# A nanobody against a DUF4387 domain

A phenylalanine on a loop, flanked by a proline and a tryptophan, is the landmark of this site on a DUF4387 domain-containing protein from the Terrabacteria group. Our binder is a nanobody, numbered sequentially along its chain. Every structure and binding outcome here is computed, and none has been measured.

Target: MNTIEQTVKYIRSKNAGPFWLTIDAFCNSAEDTRKVADAFEREREFIAHTYKVKPEDILVFCLNDIQVAKVSFPRVPIEGSRDERDMHGGQQYVSLLDILC

Starting nanobody: QVQLVESGGGLVQAGGSLRLSCAASGSILRILSAGWYRQAPGKERELVAAINDYNIIAYADSVKGRFTISRDNAKNTVYLQMNSLKPEDTAVYYCNFVVLQPIGGGIDMAEYWGKGTPVTVSS

That landmark is the target's F19, which meets the binder's first and second recognition loops, CDR1 and CDR2. The third, CDR3, lies against target strands carrying F61, L63 and K70. Each mutant is made from the best design so far, the parent, and compared with it.

1. Would I to S at position 107 be expected to raise or lower binding? Neither; it likely leaves binding unchanged, and the parent stays. This CDR3 side chain only grazes the target's F61 and L63 in either form, so the isoleucine's greasy bulk seems to contribute little.

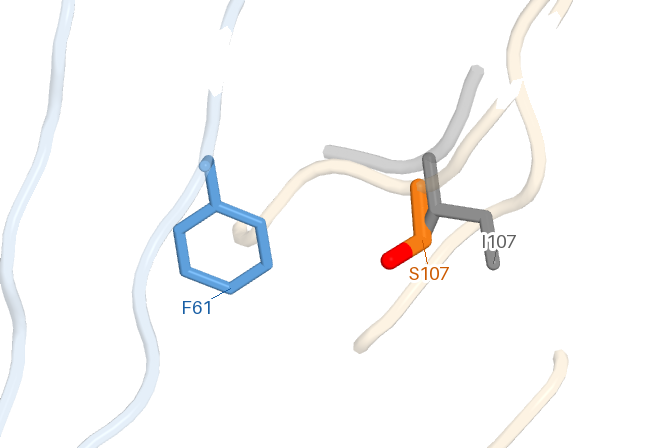
I to S at position 107 beside target F61, with the old side chain gray, the new one orange and target residues blue. Each close-up shows one of several predicted models, with close polar atoms joined by dashes; the description keeps to bonds found in a majority of the models.

2. What happens to binding with S to F at position 33, I to V at 56, G to R at 104 and D to E at 108? It likely falls sharply. The mutant cannot be placed reliably on the target. In the parent, S33 rests against target F19 and D108 forms a salt bridge with target K70, while the other two positions hardly touch. Crowding F19 is one possible cause, but we cannot separate the substitutions.

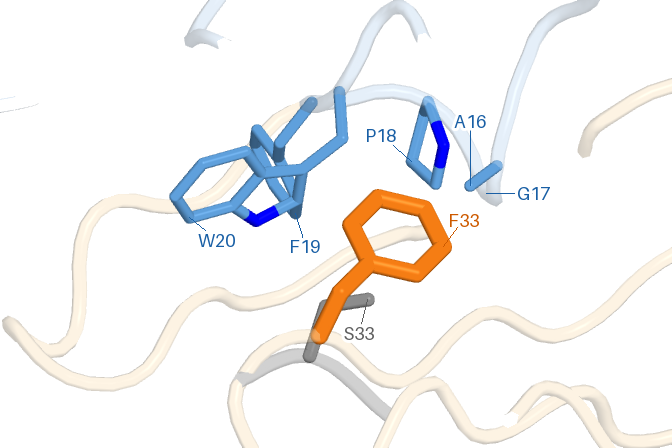
S to F at position 33, overlaid on the parent's pose, with target A16 through W20.

3. Does the mutant with D to I at position 108 bind more tightly? No; predicted binding is far weaker. Isoleucine still lies against target L63, but has no charge to pair with target K70. The binder's M109 also loses its backbone hydrogen bond to K70, suggesting that the aspartate helps hold this stretch of CDR3 against the strand.

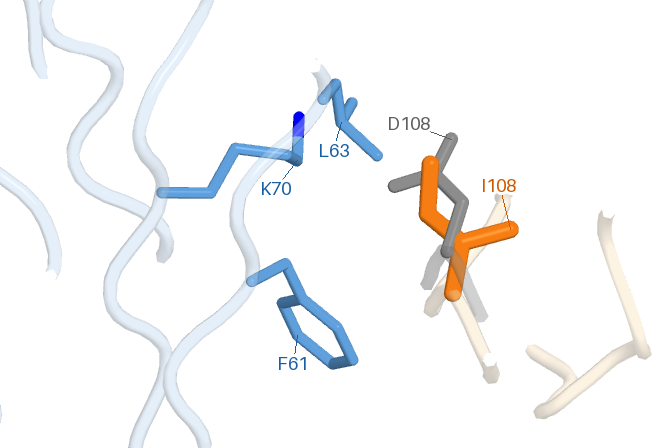
D to I at position 108, with target F61, L63 and K70.

4. Should I to W at position 51 raise or lower binding? Lower it, most likely. Both residues merely brush target F19, and the binder's Y54 even gains a hydrogen bond to target D57. These contacts do not explain the loss; perhaps the large ring fits poorly within the nanobody itself.

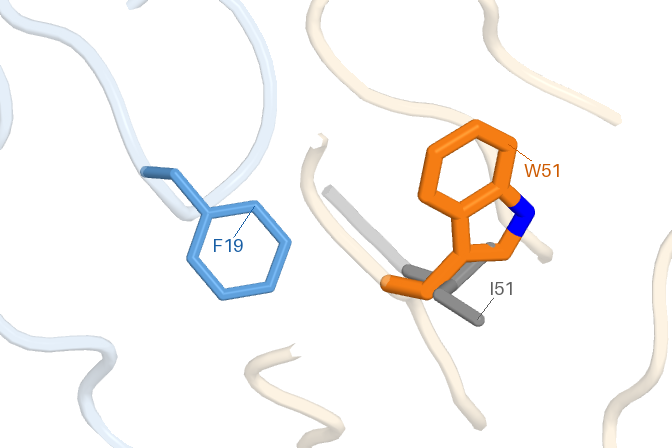
I to W at position 51, near target F19.

5. How does binding respond to I to P at position 107? It likely goes down. The glancing contact with target F61 and L63 remains. Since serine is tolerated here, we may suspect the backbone: proline restricts its shape right beside the binder's D108.

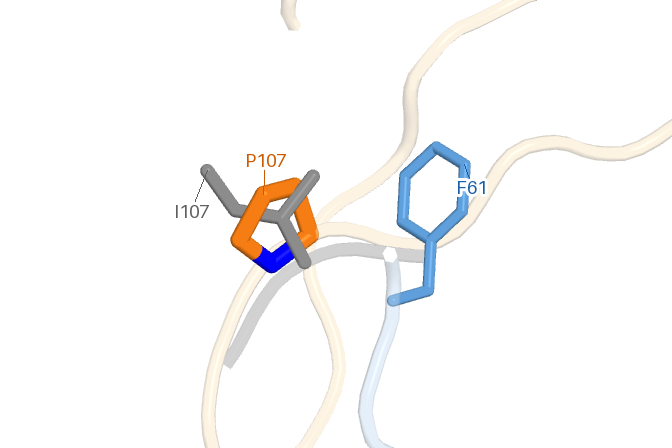
I to P at position 107, near target F61.

6. Is binding tighter with S to N at position 33? No; it is predicted to be much weaker. This CDR1 residue sits against target F19 before and after, so no lost contact accounts for the drop. A plausible reading is that the space suits only a small side chain, which would also fit the mutant carrying phenylalanine here.

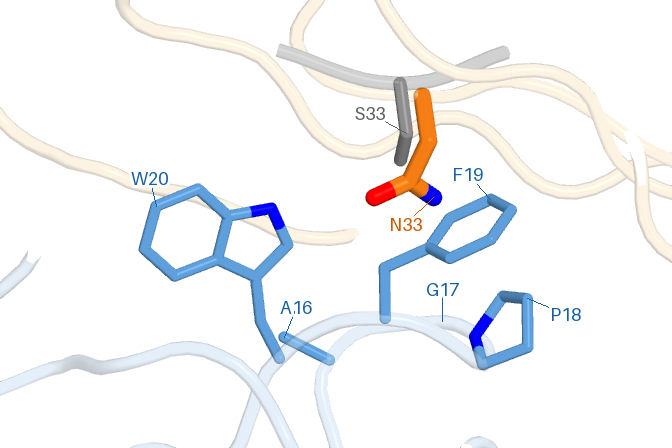
S to N at position 33, with target A16 through W20.

7. Would we expect binding to rise or fall with V to A at position 98, L to K at 100, I to R at 107 and D to N at 108? Fall, and probably steeply. No trustworthy pose emerges. These CDR3 substitutions shrink the side chain on target A16, put a charge where leucine covered target F61, and remove the acid paired with target K70 while adding a positive neighbour. Any of them could contribute.

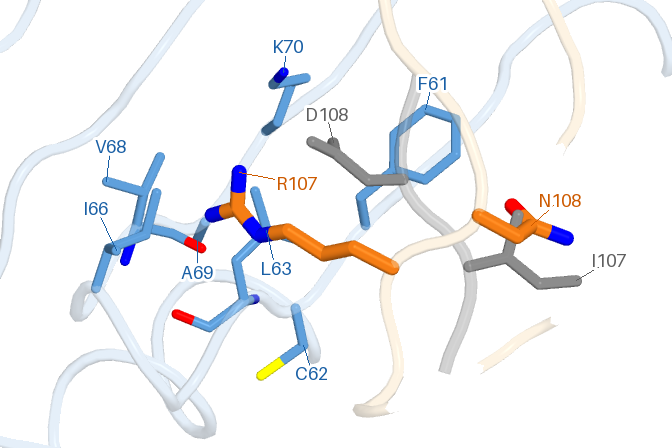
I to R at position 107 and D to N at 108, overlaid on the parent's pose, with target residues including F61, L63 and K70.

8. What becomes of binding with I to Q at position 56, A to P at 58, V to I at 98 and D to A at 108? It likely drops a long way. The binder's Q56 reaches target P77 as position 58 leaves it, I98 stays on target A16, and Y54 hydrogen-bonds to target D57. But the salt bridge to target K70 disappears, along with the hydrogen bonds from the binder's M109 to K70 and E111 to target G17. This echoes the earlier loss of D108, though the other substitutions may share the blame.

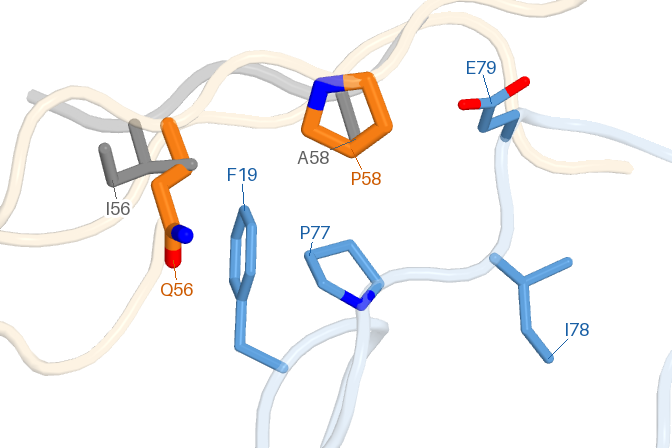
A to P at position 58 and I to Q at 56, with target F19, P77, I78 and E79.

9. Does Y to K at position 54 give a tighter binder? Yes, it is predicted to bind more tightly, and it becomes the parent. The CDR2 tyrosine had no stable contact, whereas lysine forms a salt bridge with D57 on a target helix. A long, flexible, positive side chain suits that acid, and the new pairing is the likely source of the gain.

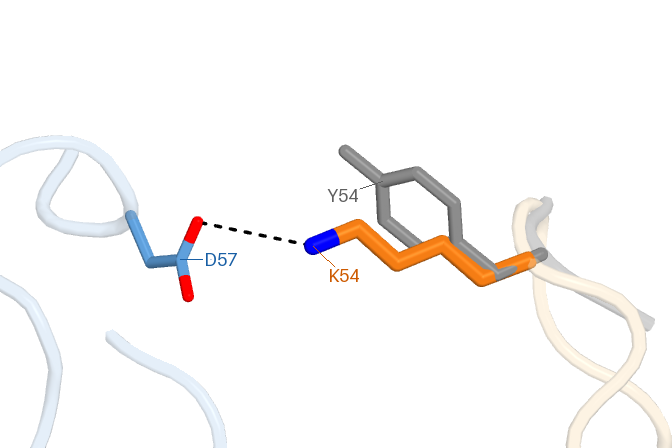
Y to K at position 54, with target D57.

10. Should binding rise or fall with L to V at position 100, I to V at 103, I to S at 107 and M to L at 109? Rise, most likely, and all four pass into the new parent. V100 stays on target F61, S107 now settles against it, and V103 still skims target L63. L109 gives up methionine's contacts with target W20 and S72 but keeps F61 and the backbone bond to K70, while the binder's L32 gains target L59. Compact side chains may seat CDR3 better around F61, though no single substitution can be credited.

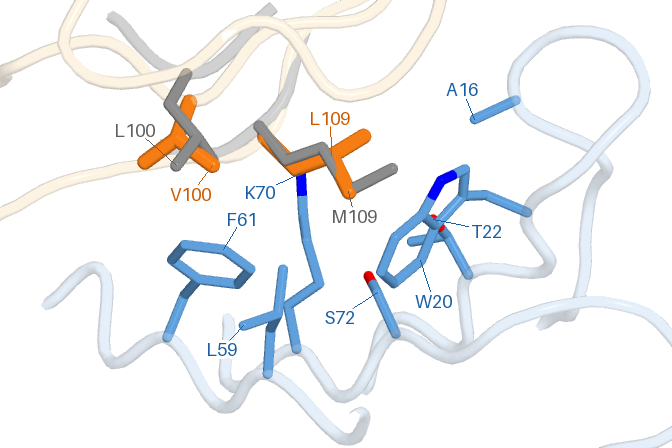
M to L at position 109 and L to V at 100, with target residues including W20, F61 and K70.

11. Where does binding go with L to P at position 32, S to K at 33, A to P at 50 and E to D at 111? Far down, in all likelihood. The complex has no dependable pose. In the parent these residues meet the target's W20 and L59, F19, P18 and F19, and G17, respectively. Backbone-restricting prolines, a long lysine and a shortened acid thus arrive around one target loop, and their effects cannot be untangled.

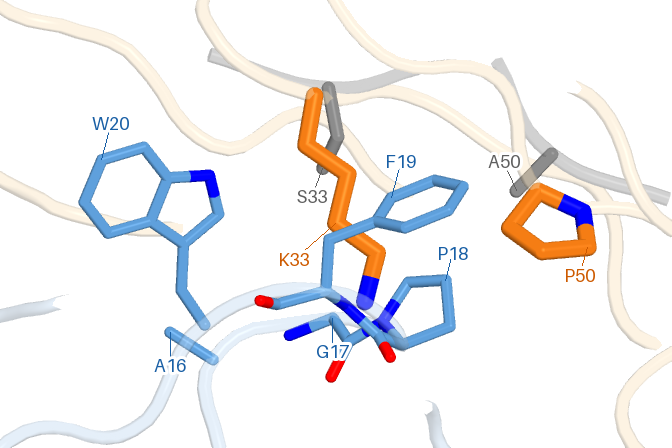
S to K at position 33 and A to P at 50, overlaid on the parent's pose, with target A16 through W20.

12. Does the mutant with K to R at position 54, G to S at 105, S to I at 107 and L to E at 109 bind more tightly? No; modelled binding is weaker. R54 keeps the bridge to target D57, S105 stays clear, and I107 lies on target F61. E109 adds hydrogen bonds to target T22 and S72, and the binder's L32 adds a backbone bond to target W20. Those gains may not repay the cost of taking a charge out of water beside F61, although that substitution is not tested alone.

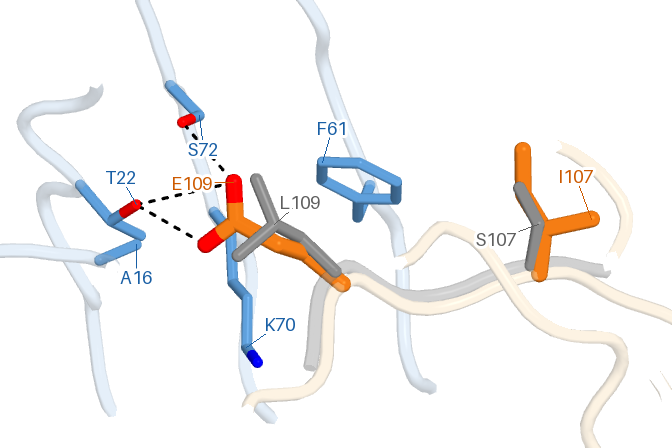
L to E at position 109 and S to I at 107, with target residues including T22, F61 and S72.

13. Would G to N at position 106 be expected to raise or lower binding? Neither, most likely, so the parent is kept. Glycine makes no lasting contact, and asparagine only brushes target C62. This part of CDR3 appears peripheral.

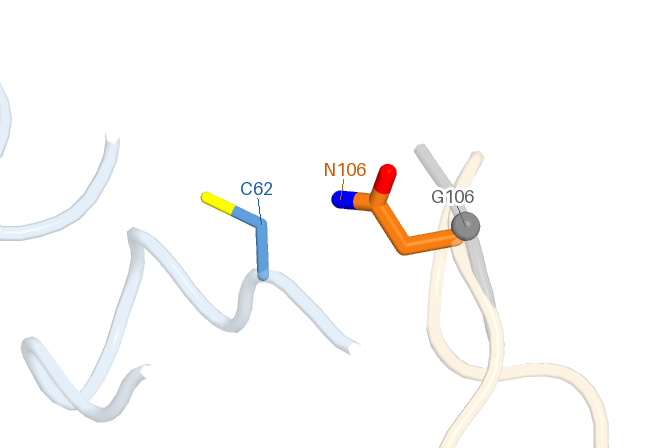
G to N at position 106, near target C62.

14. What happens with L to Y at position 32, I to L at 51, N to I at 96 and V to F at 100? Binding likely falls heavily. Y32 still meets target W20 and L59, F100 still meets target F61, and positions 51 and 96 remain marginal. The binder's L109 even gains target W20. The contacts offer no clear explanation, though the new aromatic rings may be too bulky.

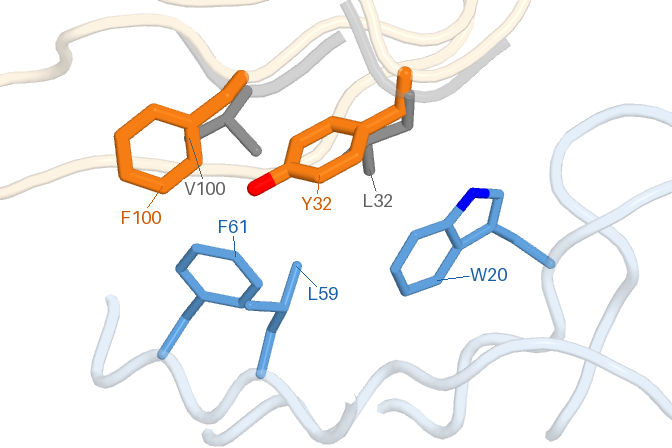
L to Y at position 32 and V to F at 100, with target W20, L59 and F61.

15. Is binding tighter with L to M at position 32, V to W at 100, V to S at 103 and D to W at 108? No; it is expected to be far weaker. M32 loses target L59, W100 picks it up, and S103 hardly touches. W108 spreads over target F61, L63 and K70, but the salt bridge is gone. The binder's L109 gains target W20 while losing its backbone bond to K70. Added hydrophobic contact seems a poor replacement for those polar links.

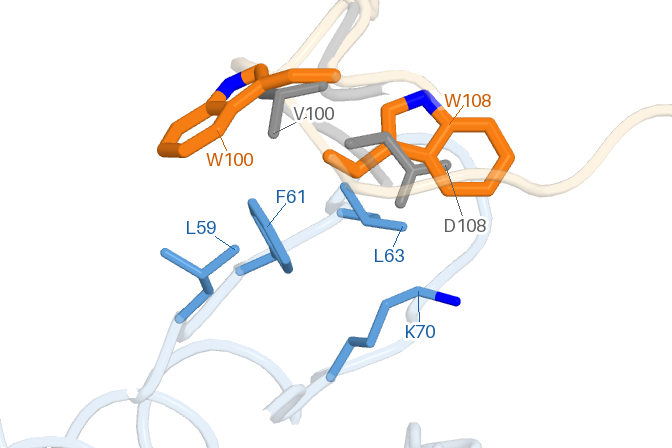
D to W at position 108 and V to W at 100, with target L59, F61, L63 and K70.

16. Should binding go up or down with A to M at position 50, I to F at 56, A to I at 58 and E to P at 111? Down, most likely. M50 keeps target P18 and F19, F56 presses on target F19 and V76, and I58 gains P18, which the binder's framework L47 loses. Proline at 111 forfeits the hydrogen bond to the backbone of target G17. Either that loss or crowding around P18 could outweigh the extra packing.

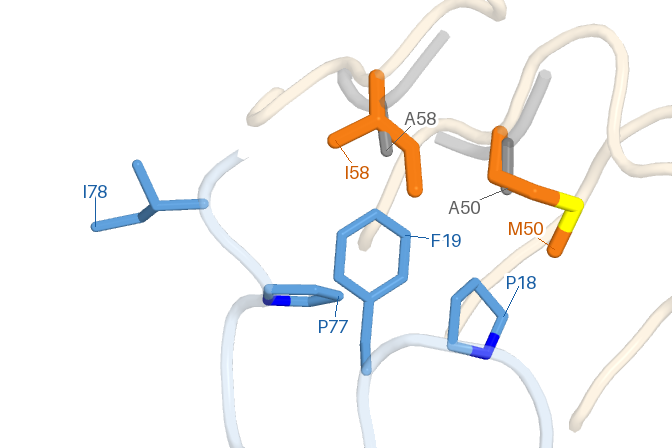
A to I at position 58 and A to M at 50, with target P18, F19, P77 and I78.

17. What does G to R at position 105 do to binding? It likely stays put, and so does the parent. Neither residue holds a contact with the target, so the added charge presumably sits in water.

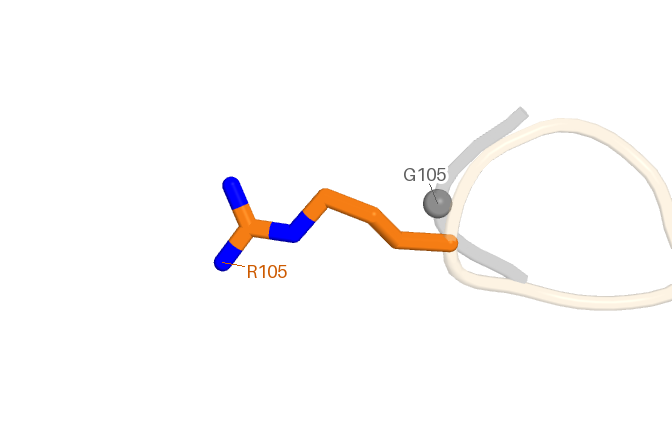
G to R at position 105, with no target residue close enough to draw.

18. Does the mutant with N to F at position 52 bind more tightly? No, predicted binding is essentially unchanged, and the parent remains. The ring keeps target F19 and adds target W20, P74 and V76, while the binder's I56 and V98 gain V76 and W20, respectively. However, the binder's K54 loses its bridge to target D57, so the gains and the loss may cancel.

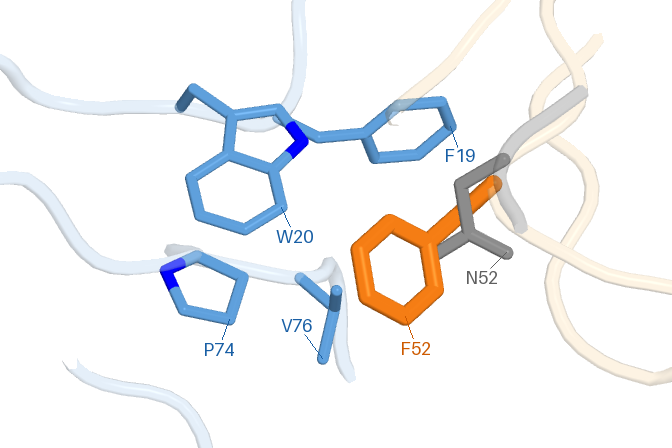
N to F at position 52, with target F19, W20, P74 and V76.

The best design is therefore mutant 10, with a confidently modelled interface and better predicted binding than the start. It carries Y to K at position 54, L to V at 100, I to V at 103, I to S at 107 and M to L at 109.

Final nanobody: QVQLVESGGGLVQAGGSLRLSCAASGSILRILSAGWYRQAPGKERELVAAINDKNIIAYADSVKGRFTISRDNAKNTVYLQMNSLKPEDTAVYYCNFVVVQPVGGGSDLAEYWGKGTPVTVSS

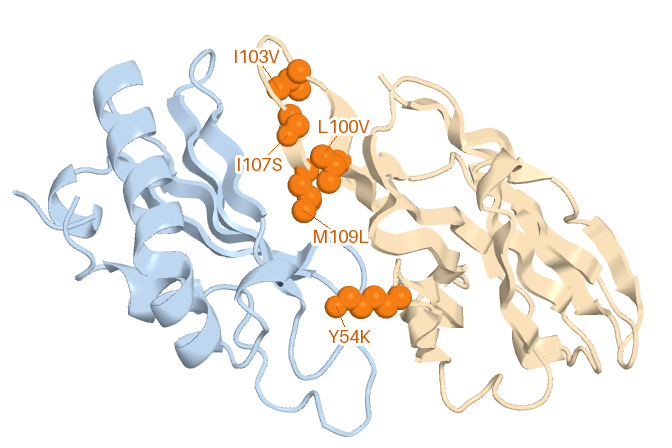
The final complex, with the target pale blue, the binder pale orange and side chains that differ from the start as orange spheres.

What, then, does this target want? The predictions favor an aspartate at binder position 108 facing target K70, a lysine at 54 facing target D57, and a small serine at 33 against target F19. Single substitutions support each of these. On evidence from combined substitutions only, they also favor moderate aliphatic side chains at binder positions 32, 100 and 109 over the target's W20, L59 and F61, alanines at 50 and 58 around its F19, and a glutamate at 111 reaching its G17 backbone.

Binder positions 105 and 106 appear to have room for polar residues. The predictions argue against removing the acid at 108, enlarging 33, or placing tryptophan at 51 or proline at 107. More tentatively, they disfavor big rings at 32 and 100 and charges against target F61. At this site, extra contact alone does not promise tighter predicted binding.